Shaping a minibinder against a Chloroflexota nucleotidyltransferase domain

The starting design is a helical minibinder of 83 residues that rests its third and fourth helices against a nucleotidyltransferase domain-containing protein from Chloroflexota.

Target sequence, possibly one domain of the full protein: MVEQKLSILVHEAANVFKAAGATNVYLFGSAAKGTMRDDSDIDFAVSGLRPERFFKTMSQAEDVLQRRLDVVDLDESTPFTRYLKQKGGLHRVF

Starting design: MRRRKINRKELKKLLRLIREIERSGSYTLEDLKKLAKEFEKAPFDESLPKRFQASAESAKDKEDIKHIIKGLRRIVRSALKSQ

Modelled complex:
Amino acid sequence: MVEQKLSILVHEAANVFKAAGATNVYLFGSAAKGTMRDDSDIDFAVSGLRPERFFKTMSQAEDVLQRRLDVVDLDESTPFTRYLKQKGGLHRVF
Amino acid sequence: MRRRKINRKELKKLLRLIREIERSGSYTLEDLKKLAKEFEKAPFDESLPKRFQASAESAKDKEDIKHIIKGLRRIVRSALKSQ
Repeated sequence: MVEQKLSILVHEAANVFKAAGATNVYLFGSAAKGTMRDDSDIDFAVSGLRPERFFKTMSQAEDVLQRRLDVVDLDESTPFTRYLKQKGGLHRVF
Repeated sequence: MRRRKINRKELKKLLRLIREIERSGSYTLEDLKKLAKEFEKAPFDESLPKRFQASAESAKDKEDIKHIIKGLRRIVRSALKSQ
């Protein structure tokens, strides 16, 4: 029941990123591993989203998700994004 | 752990400014300019402040400004939580 509702909201939130122009949307962290608690944030990783849309789209996706989310921009080259691409269990949503 | 490296003072100042804007309901371009200047001081990679500035320059109306500021709030809260 809660898992089913959350799965629907996760897909709806991913569609917000897709509609804004993202080419890839992934989950990572506890959501991707299936180890989420009720108070866990949903960790999204996105690519192909234009820089000027990043902050607005994140807010819109959070409104749809009805839960706190964290978003990592995979187009940003940082130690963490390189780690996610190479070794971090990214689970493709679309 | 690298907890002592982050400048929490700048993050808290950003969050305070965001909360003031949200309470007032003002959501103006001047609000975005203030946040952009403070964001440049925060302990983030330089690409993130540039993304914020690009978002601010693309804002068309109050609704855009609200969403941009809410997105910034999320990033700031996440950074404070990790510290």

All structures and outcomes here are model predictions, so experiments might show different effects on binding.

The binder's Phe39, Leu48, Phe52, Leu72 and Ile75 gather around Phe55 on a target helix. Nearby, binder Arg51 pairs with target Asp73, while binder Asp64, Lys70, Arg74 and Lys81 form further salt bridges. Each variant is compared with the parent sequence, meaning the best design up to that point.

What happens when Ser47Tyr and Ala54Leu are made in the binder's third helix? The variant ranks higher and becomes the parent sequence. Tyr47 gives up the serine's hydrogen bond to target Glu76 but still lies against that residue, and Leu54 takes over the alanine's contact with target Glu52. The larger side chains may cover more surface, though their effects cannot be separated.

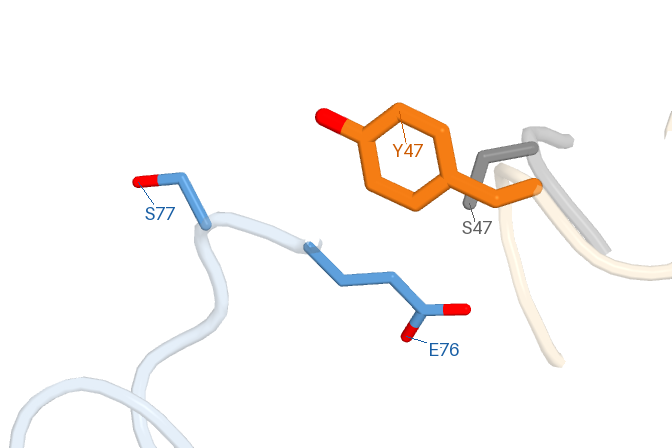
Ser47Tyr beside target Glu76 and Ser77, with the old side chain in gray, the new in orange and target residues in blue. Here and below, any dashes link polar atoms that lie close in one sampled model; a bond that most other predictions lack is treated as absent in the text.

How do Arg3Tyr, Leu48Ile and Ile68Val fare together? They are predicted to be beneficial and are carried forward. In the binder's opening loop, Tyr3 grazes target Asp70, where the arginine had no lasting partner. Ile48 touches target Phe54 and Phe55 more lightly than leucine did, and position 68 stays marginal. The gain may come indirectly from binder Arg2, which now pairs with target Asp70, hydrogen-bonds to the Val71 backbone and lies against Val72.

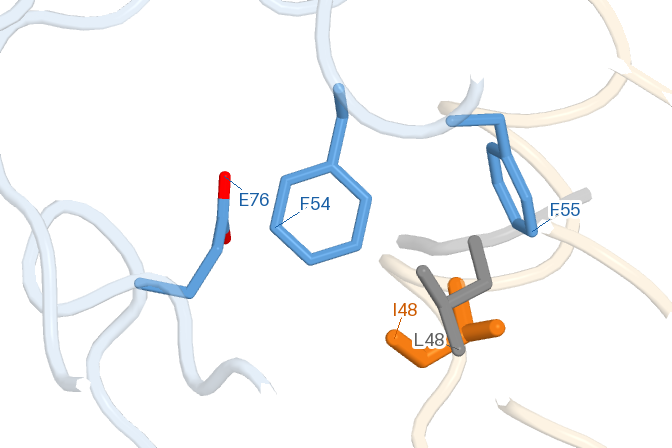
Leu48Ile with target Phe54, Phe55 and Glu76.

What follows from Tyr47Ser with Arg74Gln? This variant ranks lower and is set aside. Ser47 recovers the hydrogen bond to target Glu76 but loses the ring's packing on Glu76 and Thr78. In the fourth helix, Gln74 trades salt bridges with target Asp41 and Glu62 for a hydrogen bond to Asp70, while staying against Met58 and Leu69. Either change could be responsible.

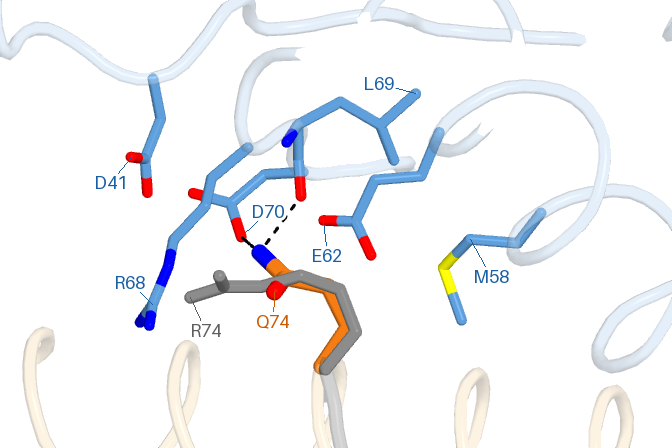
Arg74Gln among target Asp41, Met58, Glu62, Arg68, Leu69 and Asp70.

What does Arg51Ala do on its own? It is predicted to be beneficial and joins the parent sequence. The arginine in the third helix formed salt bridges with target Asp73 and Glu76, whereas alanine simply sits against target Pro51 and Phe55. Binder Tyr47 now reaches target Pro51 and hydrogen-bonds to Asp73, and binder Ile75 meets target Phe54. Removing a long side chain seems to let its neighbors settle, outweighing the lost charge pairs.

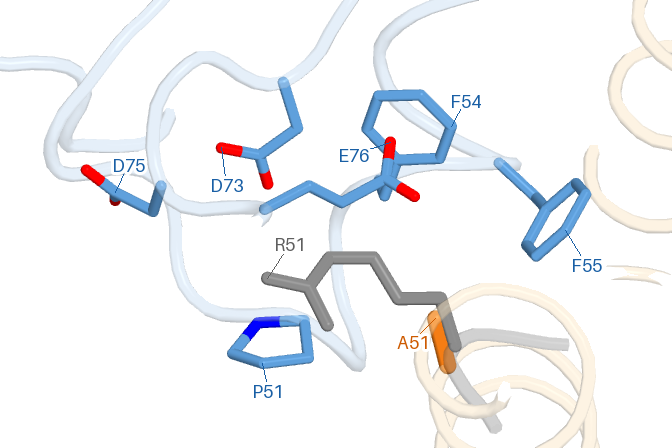
Arg51Ala with target Pro51, Phe54, Phe55, Asp73 and Glu76.

Where do Lys70Asn and Ile75Phe, both in the fourth helix, leave the design? The pair ranks lower and is dropped. Asn70 loses the salt bridge to target Asp63. Ile75 touched target Phe54, Phe55 and Met58, but phenylalanine keeps only Phe55, and binder Arg2 loses its backbone hydrogen bond. A rigid ring may fit this hydrophobic patch less well, though the lost charge could also contribute.

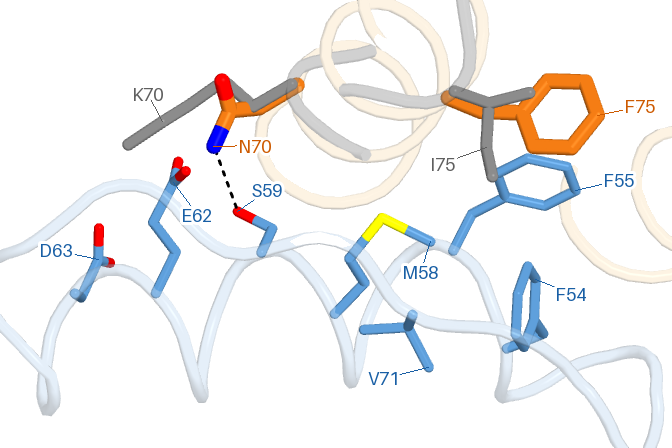
Ile75Phe and Lys70Asn near target Phe54, Phe55, Met58 and Asp63.

What about Lys70His with Leu72Phe? The combination is predicted to be neutral, so the parent sequence stays. His70 gives up the salt bridge to target Asp63 and only brushes Ser59, while Phe72 lies against target Phe55 as leucine did. Unless the changes offset each other, that salt bridge appears dispensable.

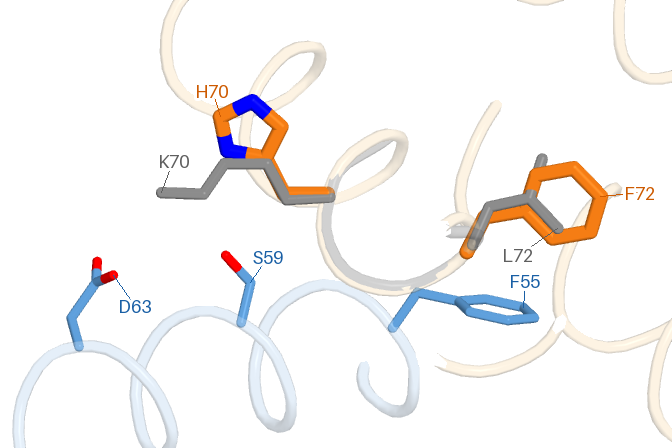
Lys70His and Leu72Phe with target Phe55, Ser59 and Asp63.

How does the design respond to Arg2Tyr, Asp64Thr and Leu72Lys? It ranks far lower, and none is kept. The variant has no reliable placement on the target, so only the old contacts can be read. Arg2 held target Val71, Val72 and Phe80, Asp64 paired with target Lys56, and Leu72 rested on target Phe55. Burying a lysine beside that ring would probably be costly, but any of these changes may matter.

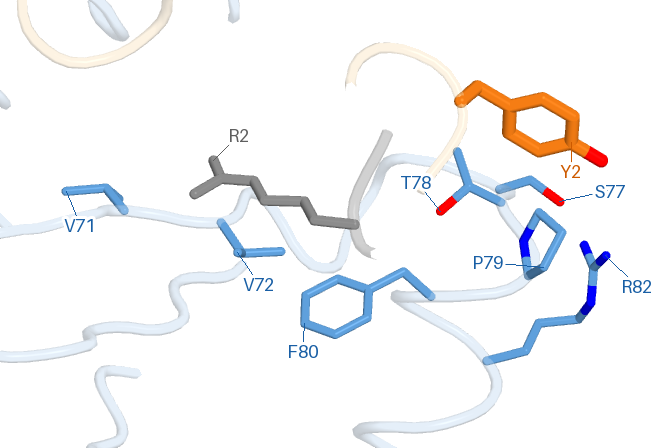
Arg2Tyr, overlaid on the parent's pose, near target Val71, Val72 and Phe80.

What is the effect of Arg74Met alone? The variant ranks higher and becomes the parent sequence. Arginine paired with target Asp41, Glu62 and Asp70 and hydrogen-bonded to the Leu69 backbone, but also sat near the positive Arg68. Methionine gives up these polar interactions and nestles against target Met58, Glu62 and Leu69, while binder Lys70 gains contact with Ser59 and Glu62. A flexible, nonpolar chain probably suits this partly hydrophobic site and avoids the repulsion.

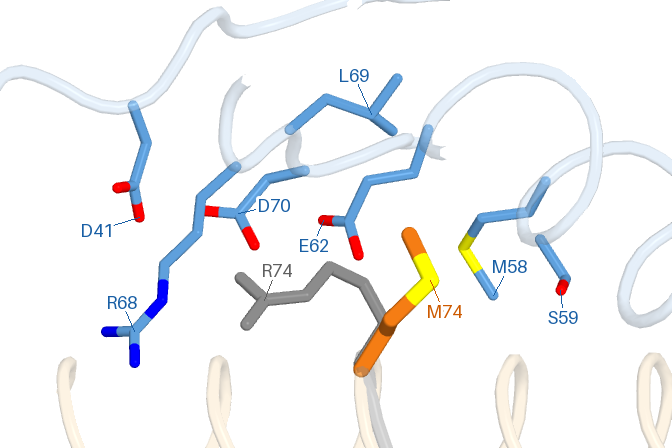
Arg74Met among target Asp41, Met58, Glu62, Arg68, Leu69 and Asp70.

What comes of His67Phe and Met74Phe in the fourth helix? Together they are predicted to be strongly deleterious and are discarded. Phe67 still lies along target Lys56, Ser59 and Gln60, but can hydrogen-bond to Ser59 only through its backbone. Phe74 keeps target Met58 and Glu62 and loses Leu69. The loss of histidine's polar ring, a poor fit at position 74, or both could explain the fall.

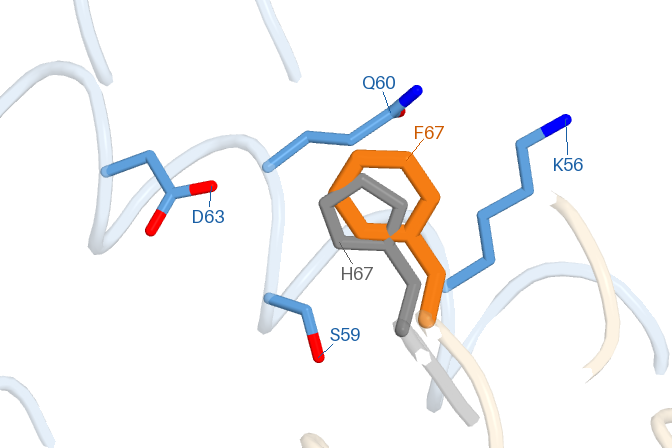
His67Phe with target Lys56, Ser59, Gln60 and Asp63.

How do Asp45Asn, Arg77Ile and Lys81Met compare with the parent sequence? They rank about level with it and are not adopted. Asn45, in a binder loop, replaces repulsion from target Glu76 with a hydrogen bond. Ile77 removes a positive charge near target Arg68 but loses most of its contact there, and Met81 gives up salt bridges to target Asp41 and Asp70. Gains and losses may cancel, or these outer positions may matter little.

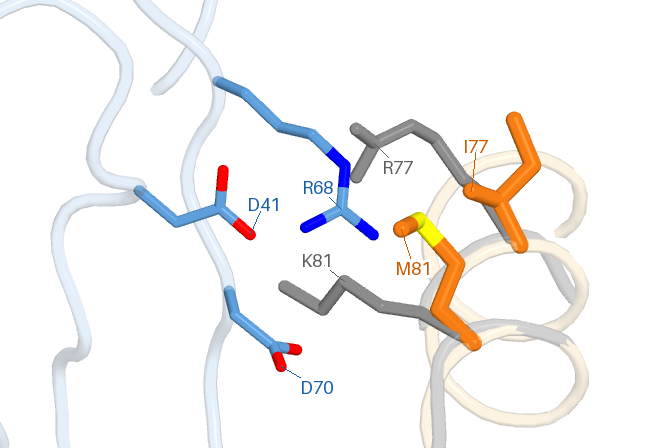
Arg77Ile and Lys81Met near target Asp41, Arg68 and Asp70.

What do the loop changes Arg2Pro and Asp45Leu bring? The variant ranks lower, leaving the parent sequence in place. Pro2 loses the hydrogen bond to the target's Val71 backbone and keeps only faint contact with Val72 and Phe80. Leu45 escapes the charge of target Glu76 but finds no stable partner, and binder Tyr47 loses its hydrogen bond to target Asp73. Losing the arginine's hold is a plausible cause, though it is not tested alone.

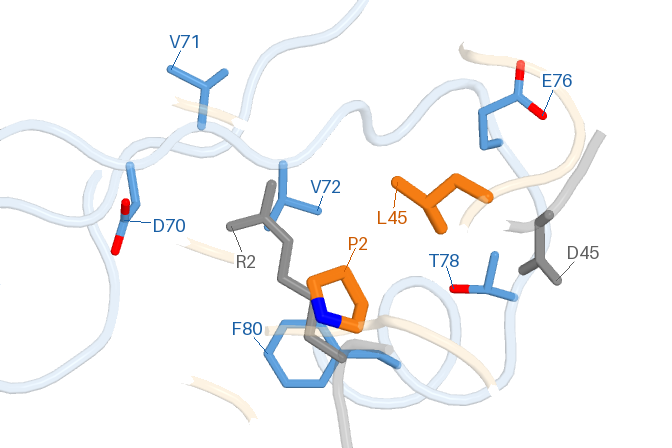
Arg2Pro and Asp45Leu with target Val71, Val72, Glu76 and Phe80.

What if Asp45Glu, Leu72Tyr and Lys81Arg are combined? The set is predicted to be strongly deleterious and is not kept. Glu45 has no lasting target contact, Tyr72 stays on target Phe55, and Arg81 pairs with target Asp41 but no longer with Asp70. Binder Tyr47 also comes away from target Asp73 and Glu76. Since phenylalanine was tolerated at position 72 in another variant, a buried tyrosine hydroxyl is one suspect.

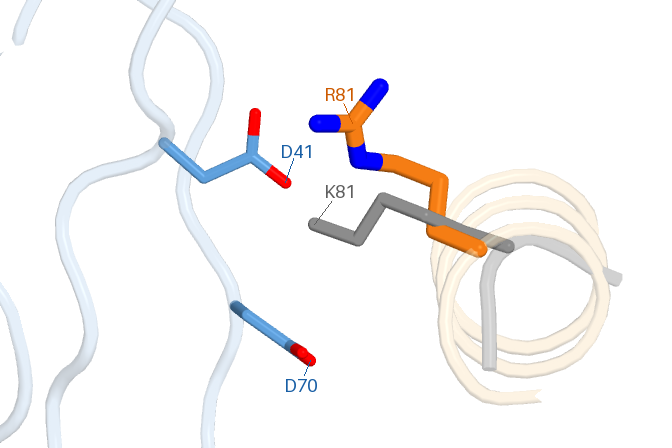
Lys81Arg, one of this variant's changes, beside target Asp41 and Asp70.

What does Lys81Arg do by itself? It is predicted to be neutral, and lysine stays. Near the end of the fourth helix, arginine again keeps the salt bridge to target Asp41 and loses the one to Asp70. The previous variant's fall therefore more likely involves Asp45Glu, Leu72Tyr or the combination.

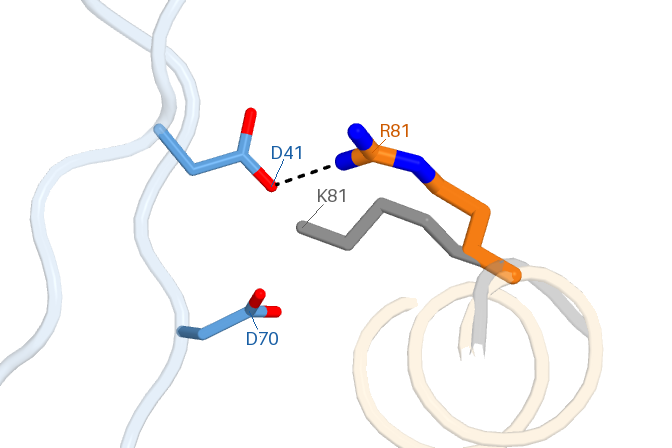
Lys81Arg alone, beside target Asp41 and Asp70.

How do Pro49Val and Ser58Ala in the third helix turn out? This variant ranks higher and becomes the parent sequence. Position 49 has no consistent target contact before or after, and position 58 only skims target Glu52. Elsewhere, binder Ile48 gains packing on target Phe55, and binder Tyr47 shifts from target Asp73 to Asp75. Direct contacts explain little here, and the benefit may come from a steadier or better seated helix.

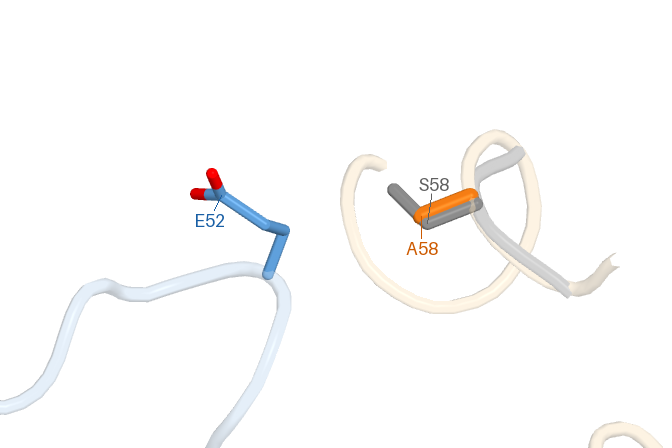
Ser58Ala next to target Glu52.

What happens with Phe39Leu in the second helix? The ranking is essentially unchanged, so phenylalanine remains. By now the ring makes only glancing contact with target Phe55, and leucine makes none that lasts. Binder Ile48 and Ser55 also lose packing on Phe55, with no evident overall cost. Position 39 appears peripheral to the interface.

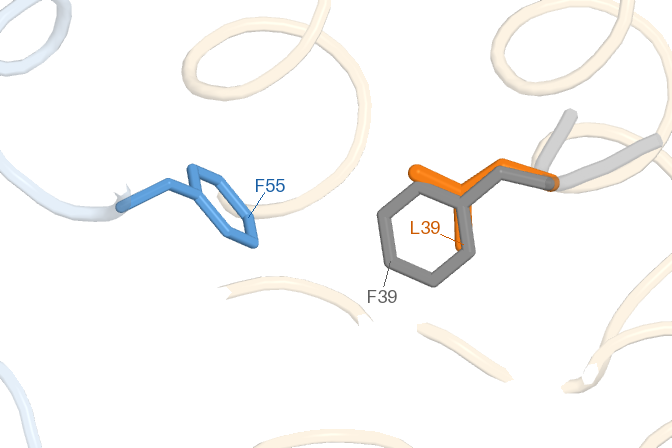
Phe39Leu near target Phe55.

Where does Tyr47Pro with Lys81His land? It ranks lower and is set aside. Pro47 keeps contact with target Glu76 but not Asp75, and His81 loses the salt bridges to target Asp41 and Asp70. Other replacements at position 81 were tolerated, and the earlier variant that removed Tyr47 also fell, so the missing ring is the likelier cause.

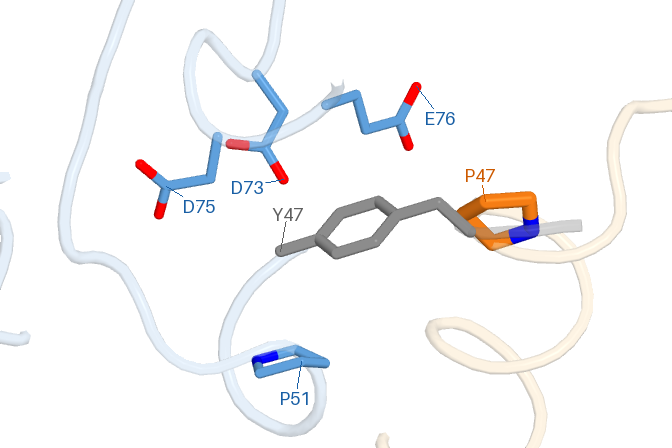
Tyr47Pro with target Pro51, Asp73, Asp75 and Glu76.

What is the result of Gly71Gln in the fourth helix? The change is predicted to be strongly deleterious, and glycine stays. Gly71 lies close to target Phe55, Met58 and Ser59 while hardly touching them, and with glutamine no dependable binding arrangement emerges. The helices probably approach too closely here to admit a long side chain.

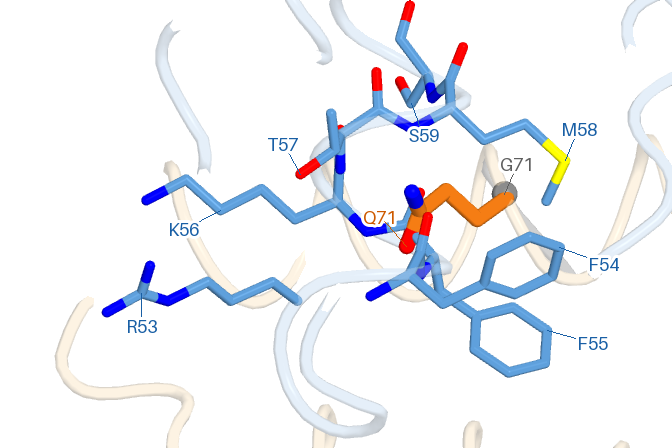
Gly71Gln, overlaid on the parent's pose, facing target Phe55, Met58 and Ser59.

How does Ser55Val in the third helix fare? It ranks far lower and is rejected. The binder's serine hydrogen-bonds to the backbone of target Glu52 and sits against target Phe55, whereas the valine variant cannot be placed with confidence. Valine lacks the hydroxyl, and its branched shape may crowd the site.

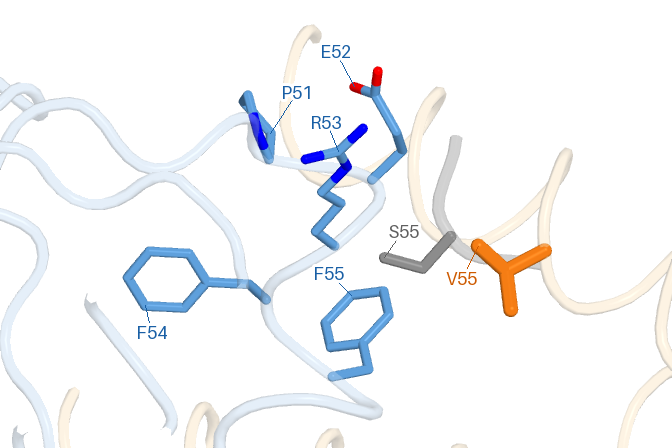
Ser55Val with target Pro51, Glu52 and Phe55.

And what of Phe39Val with Ser55Tyr? The pair is predicted to be strongly deleterious and is not carried forward. Again no trustworthy complex emerges. Binder Phe39 had little contact to lose, although valine could disturb the binder's own core. Tyrosine has a hydroxyl, but probably holds it too far out to replace the serine's bond to target Glu52. With the valine result at position 55, this suggests a need for a small polar residue.

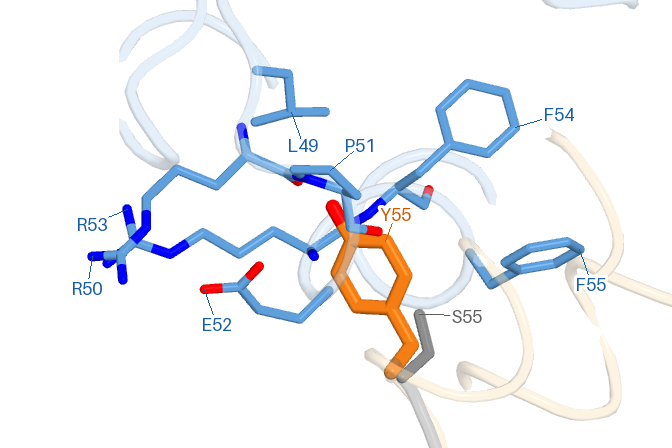
Ser55Tyr, overlaid on the parent's pose, near target Pro51, Glu52 and Phe55.

The best design overall carries Arg3Tyr, Ser47Tyr, Leu48Ile, Pro49Val, Arg51Ala, Ala54Leu, Ser58Ala, Ile68Val and Arg74Met. It ranks far higher than the starting design, and its interface is predicted with confidence.

Final design: MRYRKINRKELKKLLRLIREIERSGSYTLEDLKKLAKEFEKAPFDEYIVKAFQLSAEAAKDKEDIKHVIKGLRMIVRSALKSQ

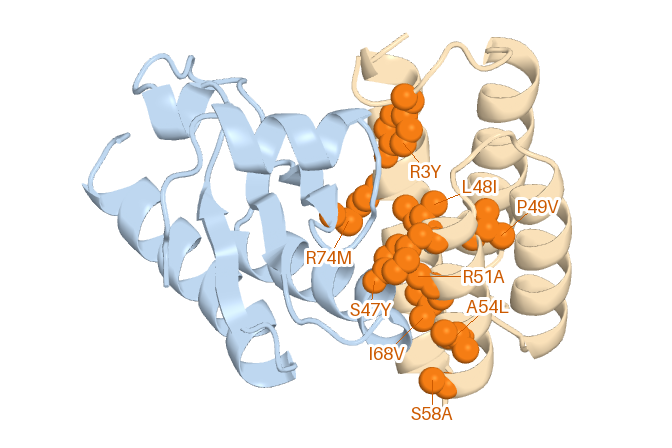
The whole final complex, with the target in pale blue, the binder in pale orange and side chains that differ from the start as orange spheres.

The predictions favor a binder that covers the target's Phe55, Met58 and Leu69 with well-fitted nonpolar side chains, here Ile48, Phe52, Leu72, Ile75 and Met74. They also favor small residues where the chains come close: alanine at binder position 51, glycine at 71, and serine at 55 for its hydrogen bond to the target's Glu52 backbone. At Ala51 and Met74, simple packing ranks higher than arginine's salt bridges.

Around this center, the favored designs keep Tyr47 over the target's Asp75 and Glu76, Arg2 along its Val71, Val72 and Phe80, His67 bonded to its Ser59, and Asp64 paired with its Lys56, although the evidence for each comes from combined changes. The binder's charges at 70, 77 and 81 appear more negotiable. The clearest things to avoid are larger side chains at binder positions 55 and 71. With less certainty, the predictions also disfavor phenylalanine at 67, 74 or 75, lysine or tyrosine at 72, and the loss of Arg2 or Tyr47.